# An antibody Fv against a Rap1a immunity protein

The target was the Rap1a immunity protein domain-containing protein from Massilia horti.

Target sequence: MIFGLLVVVGGYAAGAGKTILFPPQLSSTDFVRQWRGAPGFPADWPPRVQGDKAYAEGYLAAVVDLTQGTKWCSPAQMEPGERDDRVIYAVEKSPTNTNAAKALLDQYVARFPCQ

Starting Fv, numbered sequentially along each chain: VH: EVQLQQSGAELVKPGASVKLSCTASGFSITRYSMHWVKQRPEQGLEWIGRINVKKGDTKYDPKFQGKATITADTSSNTAYLQLSSLTSEDTAVYYCARSFPLDYWGQGTTLTVSS VL: DIVLTQSQKFMSTSVGDRVSVTCKASQNIGNFLAWYQQKPGQSPKALIYSASERHSGVPDRFTGSGSGTDFTLTISNVQSEDLAEYFCQQDLLITWTFGGGTKLEIK

A model of the two together, with the target as the first chain:
Amino acid sequence: MIFGLLVVVGGYAAGAGKTILFPPQLSSTDFVRQWRGAPGFPADWPPRVQGDKAYAEGYLAAVVDLTQGTKWCSPAQMEPGERDDRVIYAVEKSPTNTNAAKALLDQYVARFPCQ
Amino acid sequence: EVQLQQSGAELVKPGASVKLSCTASGFSITRYSMHWVKQRPEQGLEWIGRINVKKGDTKYDPKFQGKATITADTSSNTAYLQLSSLTSEDTAVYYCARSFPLDYWGQGTTLTVSS
Amino acid sequence: DIVLTQSQKFMSTSVGDRVSVTCKASQNIGNFLAWYQQKPGQSPKALIYSASERHSGVPDRFTGSGSGTDFTLTISNVQSEDLAEYFCQQDLLITWTFGGGTKLEIK
């Protein structure tokens, strides 16, 4: 049993159906967990946790590469790590668990609009 | 539980050097930037610099170039601040903190430079 | 260098009052401003980031506002535990700078 099928009528009078054929590839809650890793030194983490962190790093890099300069703009004087930490912190504080790429992009757009 | 435990108070003579330590528990310093901040009585907070431990990258306020050296030891999960050629102007409380966010601070280390 | 000026070094208020601490930047820093609270004998505690966003666990009586060069930390319904010094900080530039602080006294 690998799918949920939901047709949702939304909006003002009739909604759009929502069909979930497969689970989202990465939720925002799972992204933050993978990004944070485990207590202690990364070198001592189980290999799976180290792999999860590397996956989260690549995931973020892809979102940034696709959207920077068009959807949002990096401040010239801010270090990328500090920029990214603000976004991840904002996603972590959000009560909404949603698609991780969408959550990340929404925060980059909100915090770093192009001028 | 996140804690930053700083080394104890120091009383040193002018012209000497001192190395202050800040040991993290509850998180890995490789997941954050580690910052050092100086506070003198009746004066505000002065940012000294930070280290991004994973990248090995340091940045300093120009006022502390040549005065301060920030290092880290990942095996002991400890950040260090070395201050050289001490003068009475170096008498202060020194804090370590992590970012982002800049949410957890050490308890402070009092440095007194006196003949 | 970005200089942050907190023009009031001392402010006095009473429990239940509303008080505003101001911070003026020497150049436009957008919303890259944070507020910290330092109680006597303690380390600084983060209150606000991005000019108006509260850190987790910060009571909603603490409100940050402003952008560009003029920023305000407003404390509504002041409590006795709010006795502290309040600092602003810019984090637009790599070389972070802090305001000189405002000591809040509660009568």

All structures and binding outcomes here were computed, not measured.

## Light-chain loops near the target's Gln77 and Lys93

Trial 1 made the CDR-L3 swaps L:Leu92Phe/L:Ile94Val (L: and H: mark the binder's light and heavy chains; target residues have no prefix). L:Leu92 had grazed Gln77 and Met78, while L:Ile94 rested against Glu79. The predicted binding outlook was strongly negative. The variant could not be placed reliably on the target, so no contacts explained the loss.

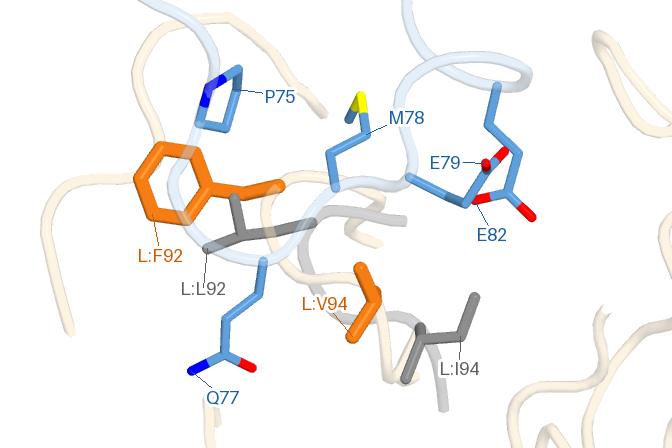
L:Leu92Phe/L:Ile94Val, with old side chains gray, new ones orange, and target Pro75, Gln77, Met78, Glu79 and Glu82 blue. Only one of the repeated predictions is pictured each time, with dashes for its possible hydrogen bonds; the text follows the consensus of the predictions, so the two can differ.

Trial 2 introduced L:Ser56Ile/L:Leu92Val. L:Ser56, in CDR-L2, had only brushed Tyr89 and Lys93, as L:Leu92 had Gln77 and Met78. Placed in the parent, the best design so far, the pair shifted predicted binding unfavorably. The isoleucine lay against Lys93, but the valine no longer reached Met78, and H:Lys54 lost its salt bridge to Glu57. Those losses may have outweighed the added packing.

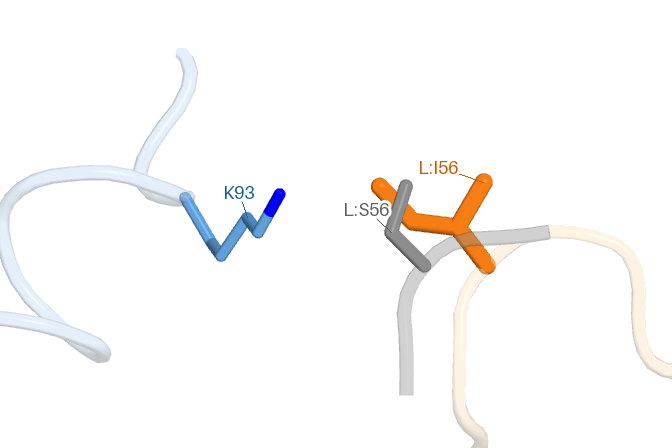
L:Ser56Ile beside target Lys93.

## Heavy-chain loops facing Phe41, Glu79 and Tyr89

Trial 3 combined H:Val53Ile/H:Phe100Trp. H:Val53, in CDR-H2, had no stable partner, while H:Phe100, in CDR-H3, lay across helical Asp85, Arg86 and Tyr89. The binder bearing both was predicted to outperform the parent and replaced it. Tryptophan kept the same partners, isoleucine reached Phe41, and L:Leu92 settled against Gln77. H:Arg31 left Trp45 and the like-charged Lys53. Extra nonpolar contact and less repulsion plausibly helped, though neither swap was tested alone.

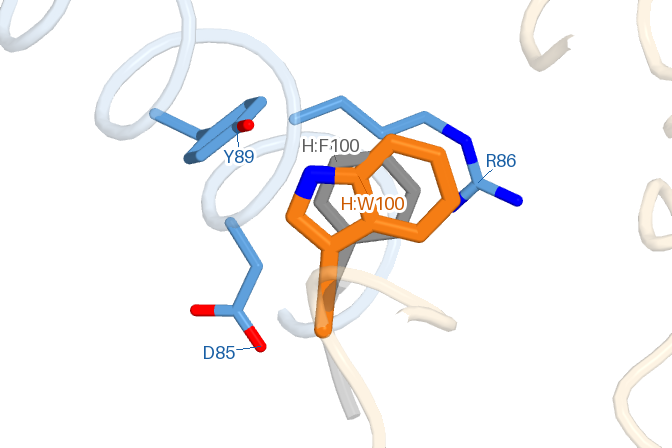
H:Phe100Trp with target Asp85, Arg86 and Tyr89.

Trial 4 tested H:Arg50Trp/L:Phe32Tyr. H:Arg50, in CDR-H2, had skimmed Glu79, and L:Phe32, in CDR-L1, had nestled among Pro75, Met78, Arg86 and Phe112. The computed binding call was a large loss. No dependable pose emerged. Removing a positive charge near acidic residues could have hurt, as could adding a hydroxyl to a largely nonpolar patch.

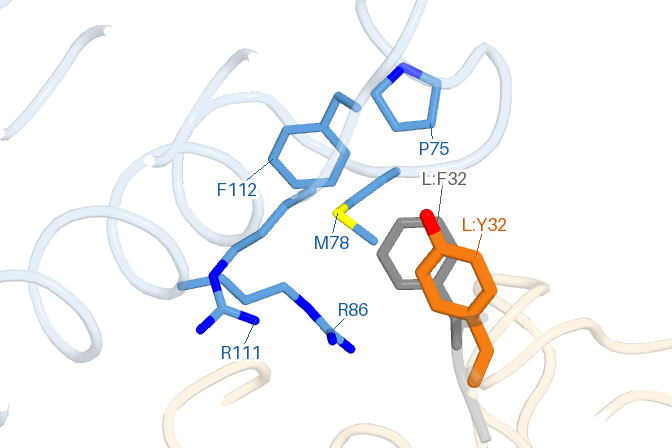
L:Phe32Tyr with target Pro75, Met78, Arg86, Arg111 and Phe112.

## Around Arg86 and Met78

Trial 5 made H:Ser28Gly/L:Asp91Asn. H:Ser28, in CDR-H1, had touched Pro39, while L:Asp91, in CDR-L3, held Arg86 through a salt bridge and a backbone hydrogen bond. By prediction, this variant might well bind about as tightly as the parent, which was retained. Asparagine kept the backbone bond, packed against Arg86 and formed another hydrogen bond to it, perhaps compensating for the missing charge. Glycine only grazed Gly40, and L:Arg54 gained a backbone hydrogen bond with Lys93.

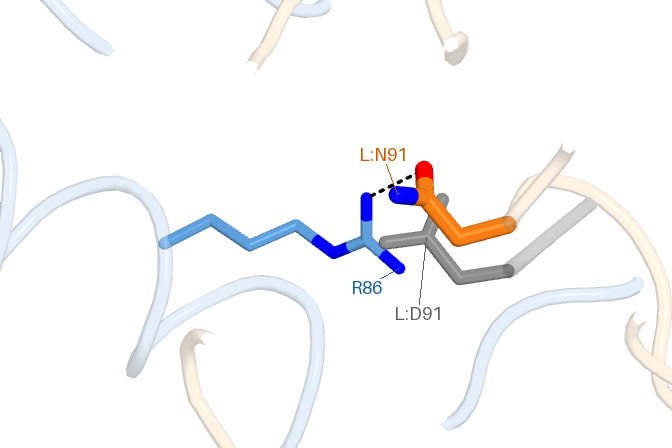
L:Asp91Asn beside target Arg86.

Trial 6 paired L:Phe32Tyr/L:Leu93Pro. The phenylalanine had contacted Pro75, Met78, Arg86 and Phe112, and the CDR-L3 leucine had leaned on Gln77. The modelled binding outlook was sharply negative. The pose shifted, tyrosine kept only Met78, proline scarcely reached Gln77, and L:Asp91 approached the like-charged Glu82. Both variants containing L:Phe32Tyr had now fared badly, suggesting that the hydroxyl was unwelcome, although proline could also have distorted its loop.

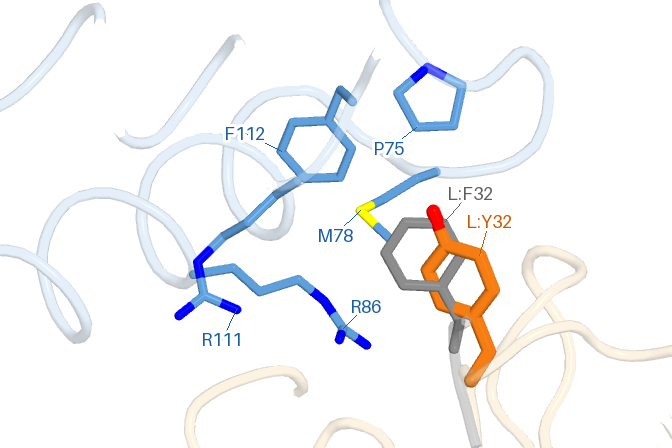
L:Phe32Tyr among target Pro75, Met78, Arg86, Arg111 and Phe112.

Trial 7 introduced L:Asn31Thr/L:Ile94Val. L:Asn31, in CDR-L1, had made no lasting contact, and L:Ile94 lay against Glu82 in this parent. The swaps left predicted binding about where it was and were not kept. Threonine also found no partner, and valine just brushed Glu79 and Glu82. This tolerance of valine pointed to L:Leu92Phe as the likelier problem in trial 1, albeit in a different parent.

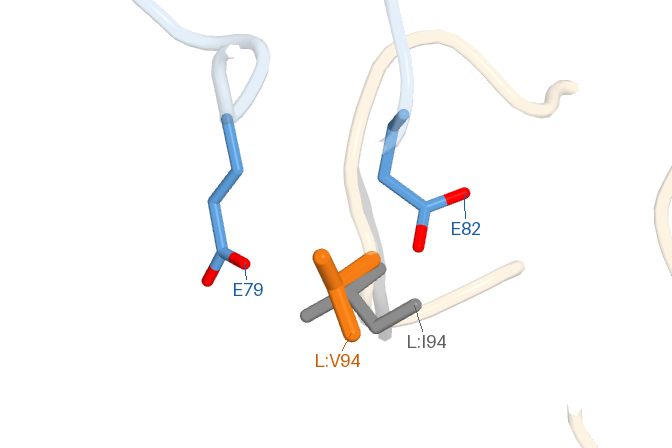
L:Ile94Val with target Glu79 and Glu82.

Trial 8 made L:Asp91Ser/L:Leu92Ser, replacing the aspartate paired with Arg86 and the leucine covering Gln77 and Met78. The binder bearing them was predicted to fall far short of the parent. Its placement was uncertain, but serines were plausibly too short to replace either the charge pairing or the nonpolar cover.

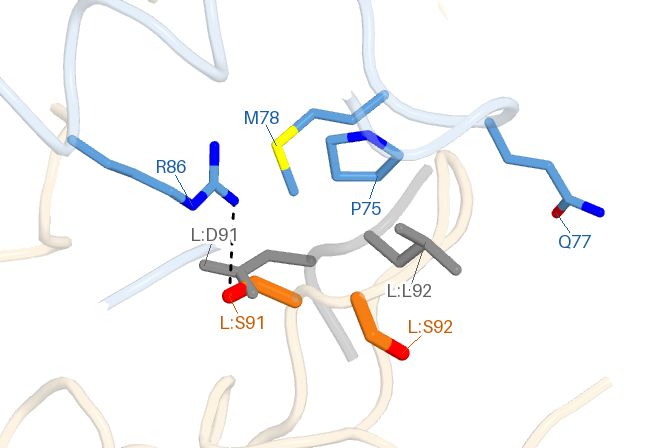
L:Asp91Ser/L:Leu92Ser with target Pro75, Gln77, Met78 and Arg86.

Trial 9 changed CDR-H3 with H:Trp100Leu/H:Pro101Trp. The tryptophan had spanned Asp85, Arg86 and Tyr89, and the proline had met Tyr89. The predicted binding call was a large loss. Leucine kept the same partners and the new tryptophan touched Arg86 and Tyr89, although L:Tyr49 lost a hydrogen bond to Lys93. These contacts explained little; losing proline's constraint on the loop may have mattered.

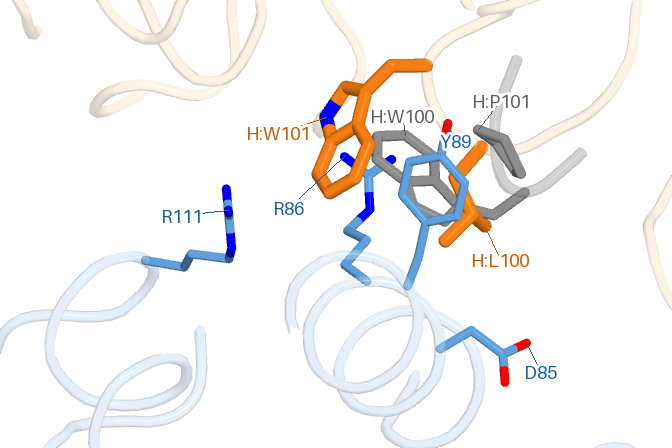
H:Trp100Leu/H:Pro101Trp with target Asp85, Arg86, Tyr89 and Arg111.

Trial 10 tested L:Asp91Gln/L:Leu92Asn, again replacing the salt bridge to Arg86 and the packing against Gln77 and Met78. As modelled, this variant might well bind far less tightly than the parent. It yielded no trustworthy pose. Since neutral L:Asn91 had been tolerated, glutamine's extra length or the polar replacement of L:Leu92 seemed likelier causes than lost charge alone.

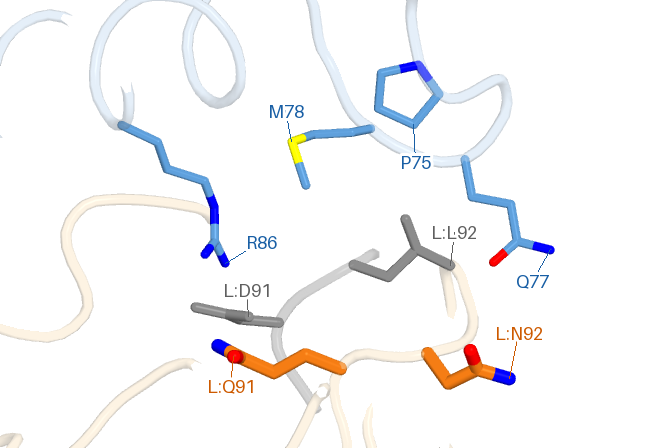
L:Asp91Gln/L:Leu92Asn with target Pro75, Gln77, Met78 and Arg86.

## The helices bearing Arg36, Lys53 and Lys93

Trial 11 combined H:Arg31Gly/H:Lys54Arg. H:Arg31, in CDR-H1, had pressed against the like-charged Arg36, while H:Lys54, in CDR-H2, touched Pro42 and lay near Lys53. The predicted binding outlook was strongly positive, and the variant became the parent. Glycine formed a backbone hydrogen bond with Arg36, and the new arginine packed against Trp35 and Glu57, though still near Lys53. Hydrogen bonds also appeared from H:Tyr32 to Arg36 and H:Thr30 to Lys53. Relieved repulsion and new packing probably helped, but their shares could not be separated.

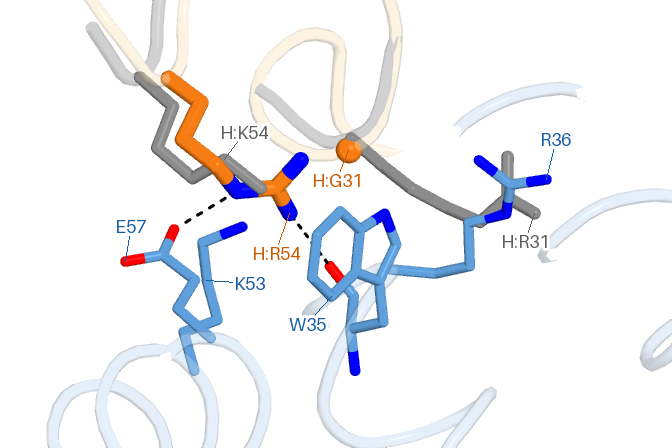
H:Arg31Gly/H:Lys54Arg with target Trp35, Arg36, Lys53 and Glu57, the old binder overlaid on the new pose.

Trial 12 made H:Trp100Phe/L:Tyr49Glu. The tryptophan had rested on Arg86 and Tyr89, and the framework tyrosine on Tyr89. Placed in the parent, the pair shifted predicted binding favorably and was carried forward. In an altered pose, phenylalanine kept both partners and gained a backbone hydrogen bond with Lys93, while H:Thr30 engaged Gly40 and Trp45. Glutamate only skirted Lys93 and Arg111, but its charge may have suited those basic neighbors. Tryptophan was evidently dispensable here.

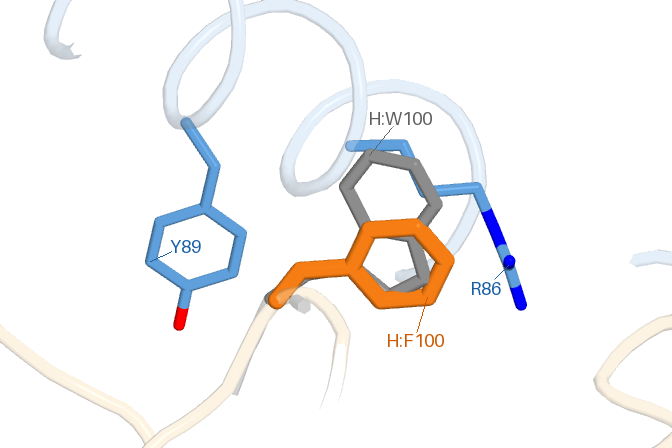
H:Trp100Phe with target Arg86 and Tyr89, the old binder overlaid on the new pose.

## The loop from Pro75 to Met78

Trial 13 introduced L:Gln27Thr/L:Leu92Val. L:Gln27, in CDR-L1, had hydrogen-bonded to Gln77, and L:Leu92 had covered Gln77 and Met78. The binder bearing both was predicted to perform like the parent and was not adopted. Threonine merely grazed Gln77, while valine kept Met78. Contact with Met78, which valine had lacked in trial 2, perhaps mattered more than contact with Gln77.

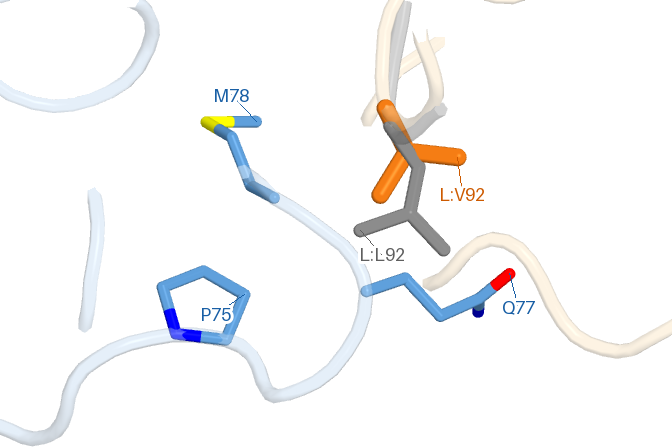
L:Leu92Val with target Pro75, Gln77 and Met78.

Trial 14 tested L:Phe32Gly/L:Leu93Asp. The ring had sat against Pro75, Met78 and Phe112, and the leucine against Gln77. The computed binding call was a loss. Neither replacement held a steady contact. New interactions elsewhere, including a hydrogen bond from L:Asn31 to the Arg111 backbone, apparently could not make up for the uncovered nonpolar patch.

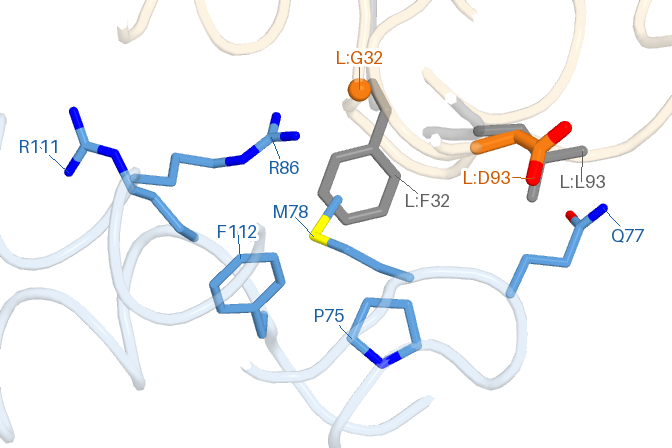
L:Phe32Gly/L:Leu93Asp with target Pro75, Gln77, Met78, Arg86, Arg111 and Phe112.

## Heavy-chain contacts around Tyr89

Trial 15 made H:Ser99Arg/H:Asp103Gly in CDR-H3. The serine had hydrogen-bonded to Tyr89, and the aspartate had formed a salt bridge with Lys93. By prediction, this variant might well bind less tightly than the parent. Arginine ended up near Arg86, and glycine had no stable partner. Trading those polar bonds for charge repulsion was the likely cost.

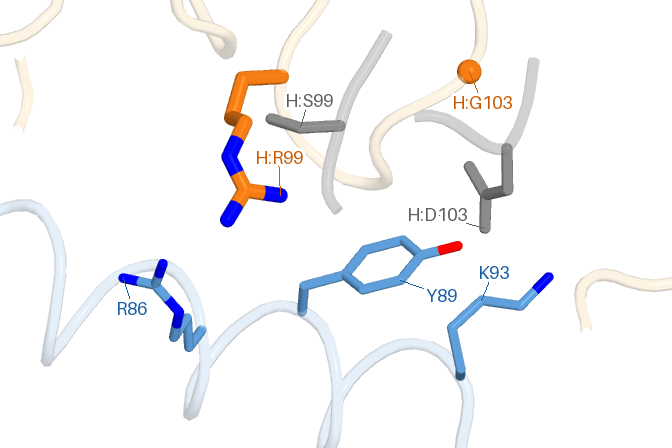
H:Ser99Arg/H:Asp103Gly with target Arg86, Tyr89 and Lys93.

Trial 16 paired H:Ser28Arg/H:Phe100Tyr. The serine had lain against Pro39, and the phenylalanine against Arg86 and Tyr89, with a backbone bond to Lys93. The modelled binding outlook was strongly negative. Tyrosine kept those contacts and added a hydrogen bond to Arg86. Arginine, however, hardly reached Pro39, H:Thr30 lost Gly40 and Trp45, and H:Arg54 left Arg36. This suggested that a bulky cation had unsettled CDR-H1, without ruling out a cost from the hydroxyl.

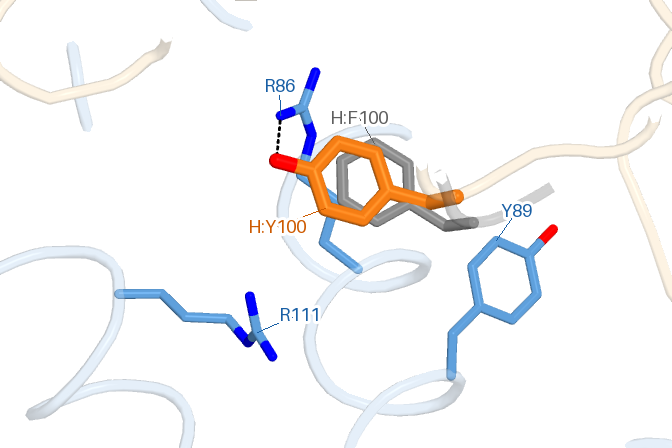
H:Phe100Tyr with target Arg86, Tyr89 and Arg111.

Trial 17 introduced H:Ser33Met/L:Asn31Gln. H:Ser33, in CDR-H1, had shared a backbone hydrogen bond with Tyr89, and L:Asn31 had brushed Arg111. Placed in the parent, the swaps shifted predicted binding unfavorably. Glutamine bonded to the Arg111 backbone, but methionine lay against Glu82 and Asp85 without the Tyr89 bond, and H:Lys55 lost its salt bridge to Asp85. A long nonpolar side chain probably suited this acidic surface poorly.

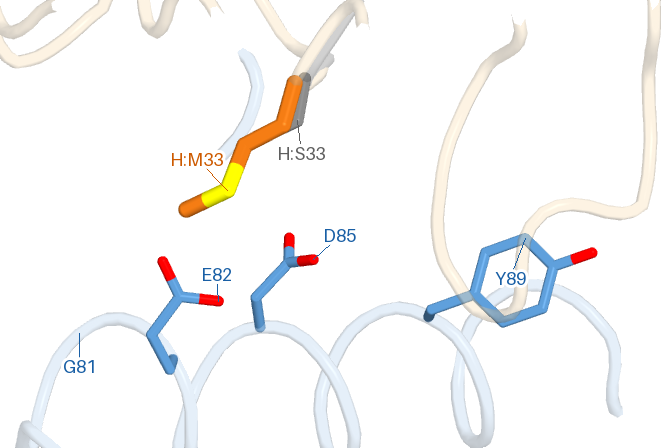
H:Ser33Met with target Gly81, Glu82, Asp85 and Tyr89.

## The whole interface

The best design came from trial 12 and was predicted to bind far better than the start. It carried H:Arg31Gly/H:Val53Ile/H:Lys54Arg/L:Tyr49Glu, with H:Phe100 restored.

Final sequence: VH: EVQLQQSGAELVKPGASVKLSCTASGFSITGYSMHWVKQRPEQGLEWIGRINIRKGDTKYDPKFQGKATITADTSSNTAYLQLSSLTSEDTAVYYCARSFPLDYWGQGTTLTVSS VL: DIVLTQSQKFMSTSVGDRVSVTCKASQNIGNFLAWYQQKPGQSPKALIESASERHSGVPDRFTGSGSGTDFTLTISNVQSEDLAEYFCQQDLLITWTFGGGTKLEIK

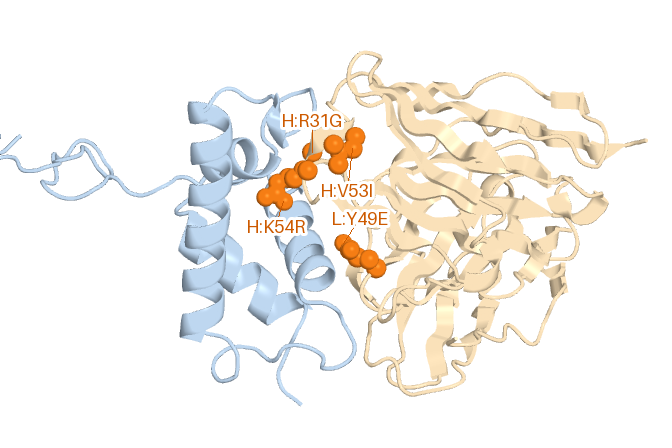
The final complex, with the target pale blue, the binder pale orange and side chains that differ from the start as orange spheres.

The predictions favored a binder that covered the target's nonpolar patches and complemented its charges, although paired swaps left individual roles as inferences. Preferred packing came from phenylalanine or tryptophan at H:100 against Arg86 and Tyr89, L:Phe32 against Pro75, Met78 and Phe112, an aliphatic residue at L:92 reaching Met78, and H:Ile53 on Phe41.

Around these, the models favored small residues at H:28, H:31, H:33 and H:99, and aspartate or asparagine at L:91 for Arg86. They also favored H:Arg54 beside Trp35 and Glu57, basic H:Arg50, H:Lys55 and H:Lys59 opposite Glu82, Asp85 and Glu79, and acidic H:Asp103 and L:Glu49 near Lys93.

The predictions argued against arginine at H:31 or H:99, where it faced target arginines, and against bulk at H:28, H:33 or H:101. They likewise disfavored variants with tyrosine or glycine at L:32, or with an aromatic or polar residue at L:92.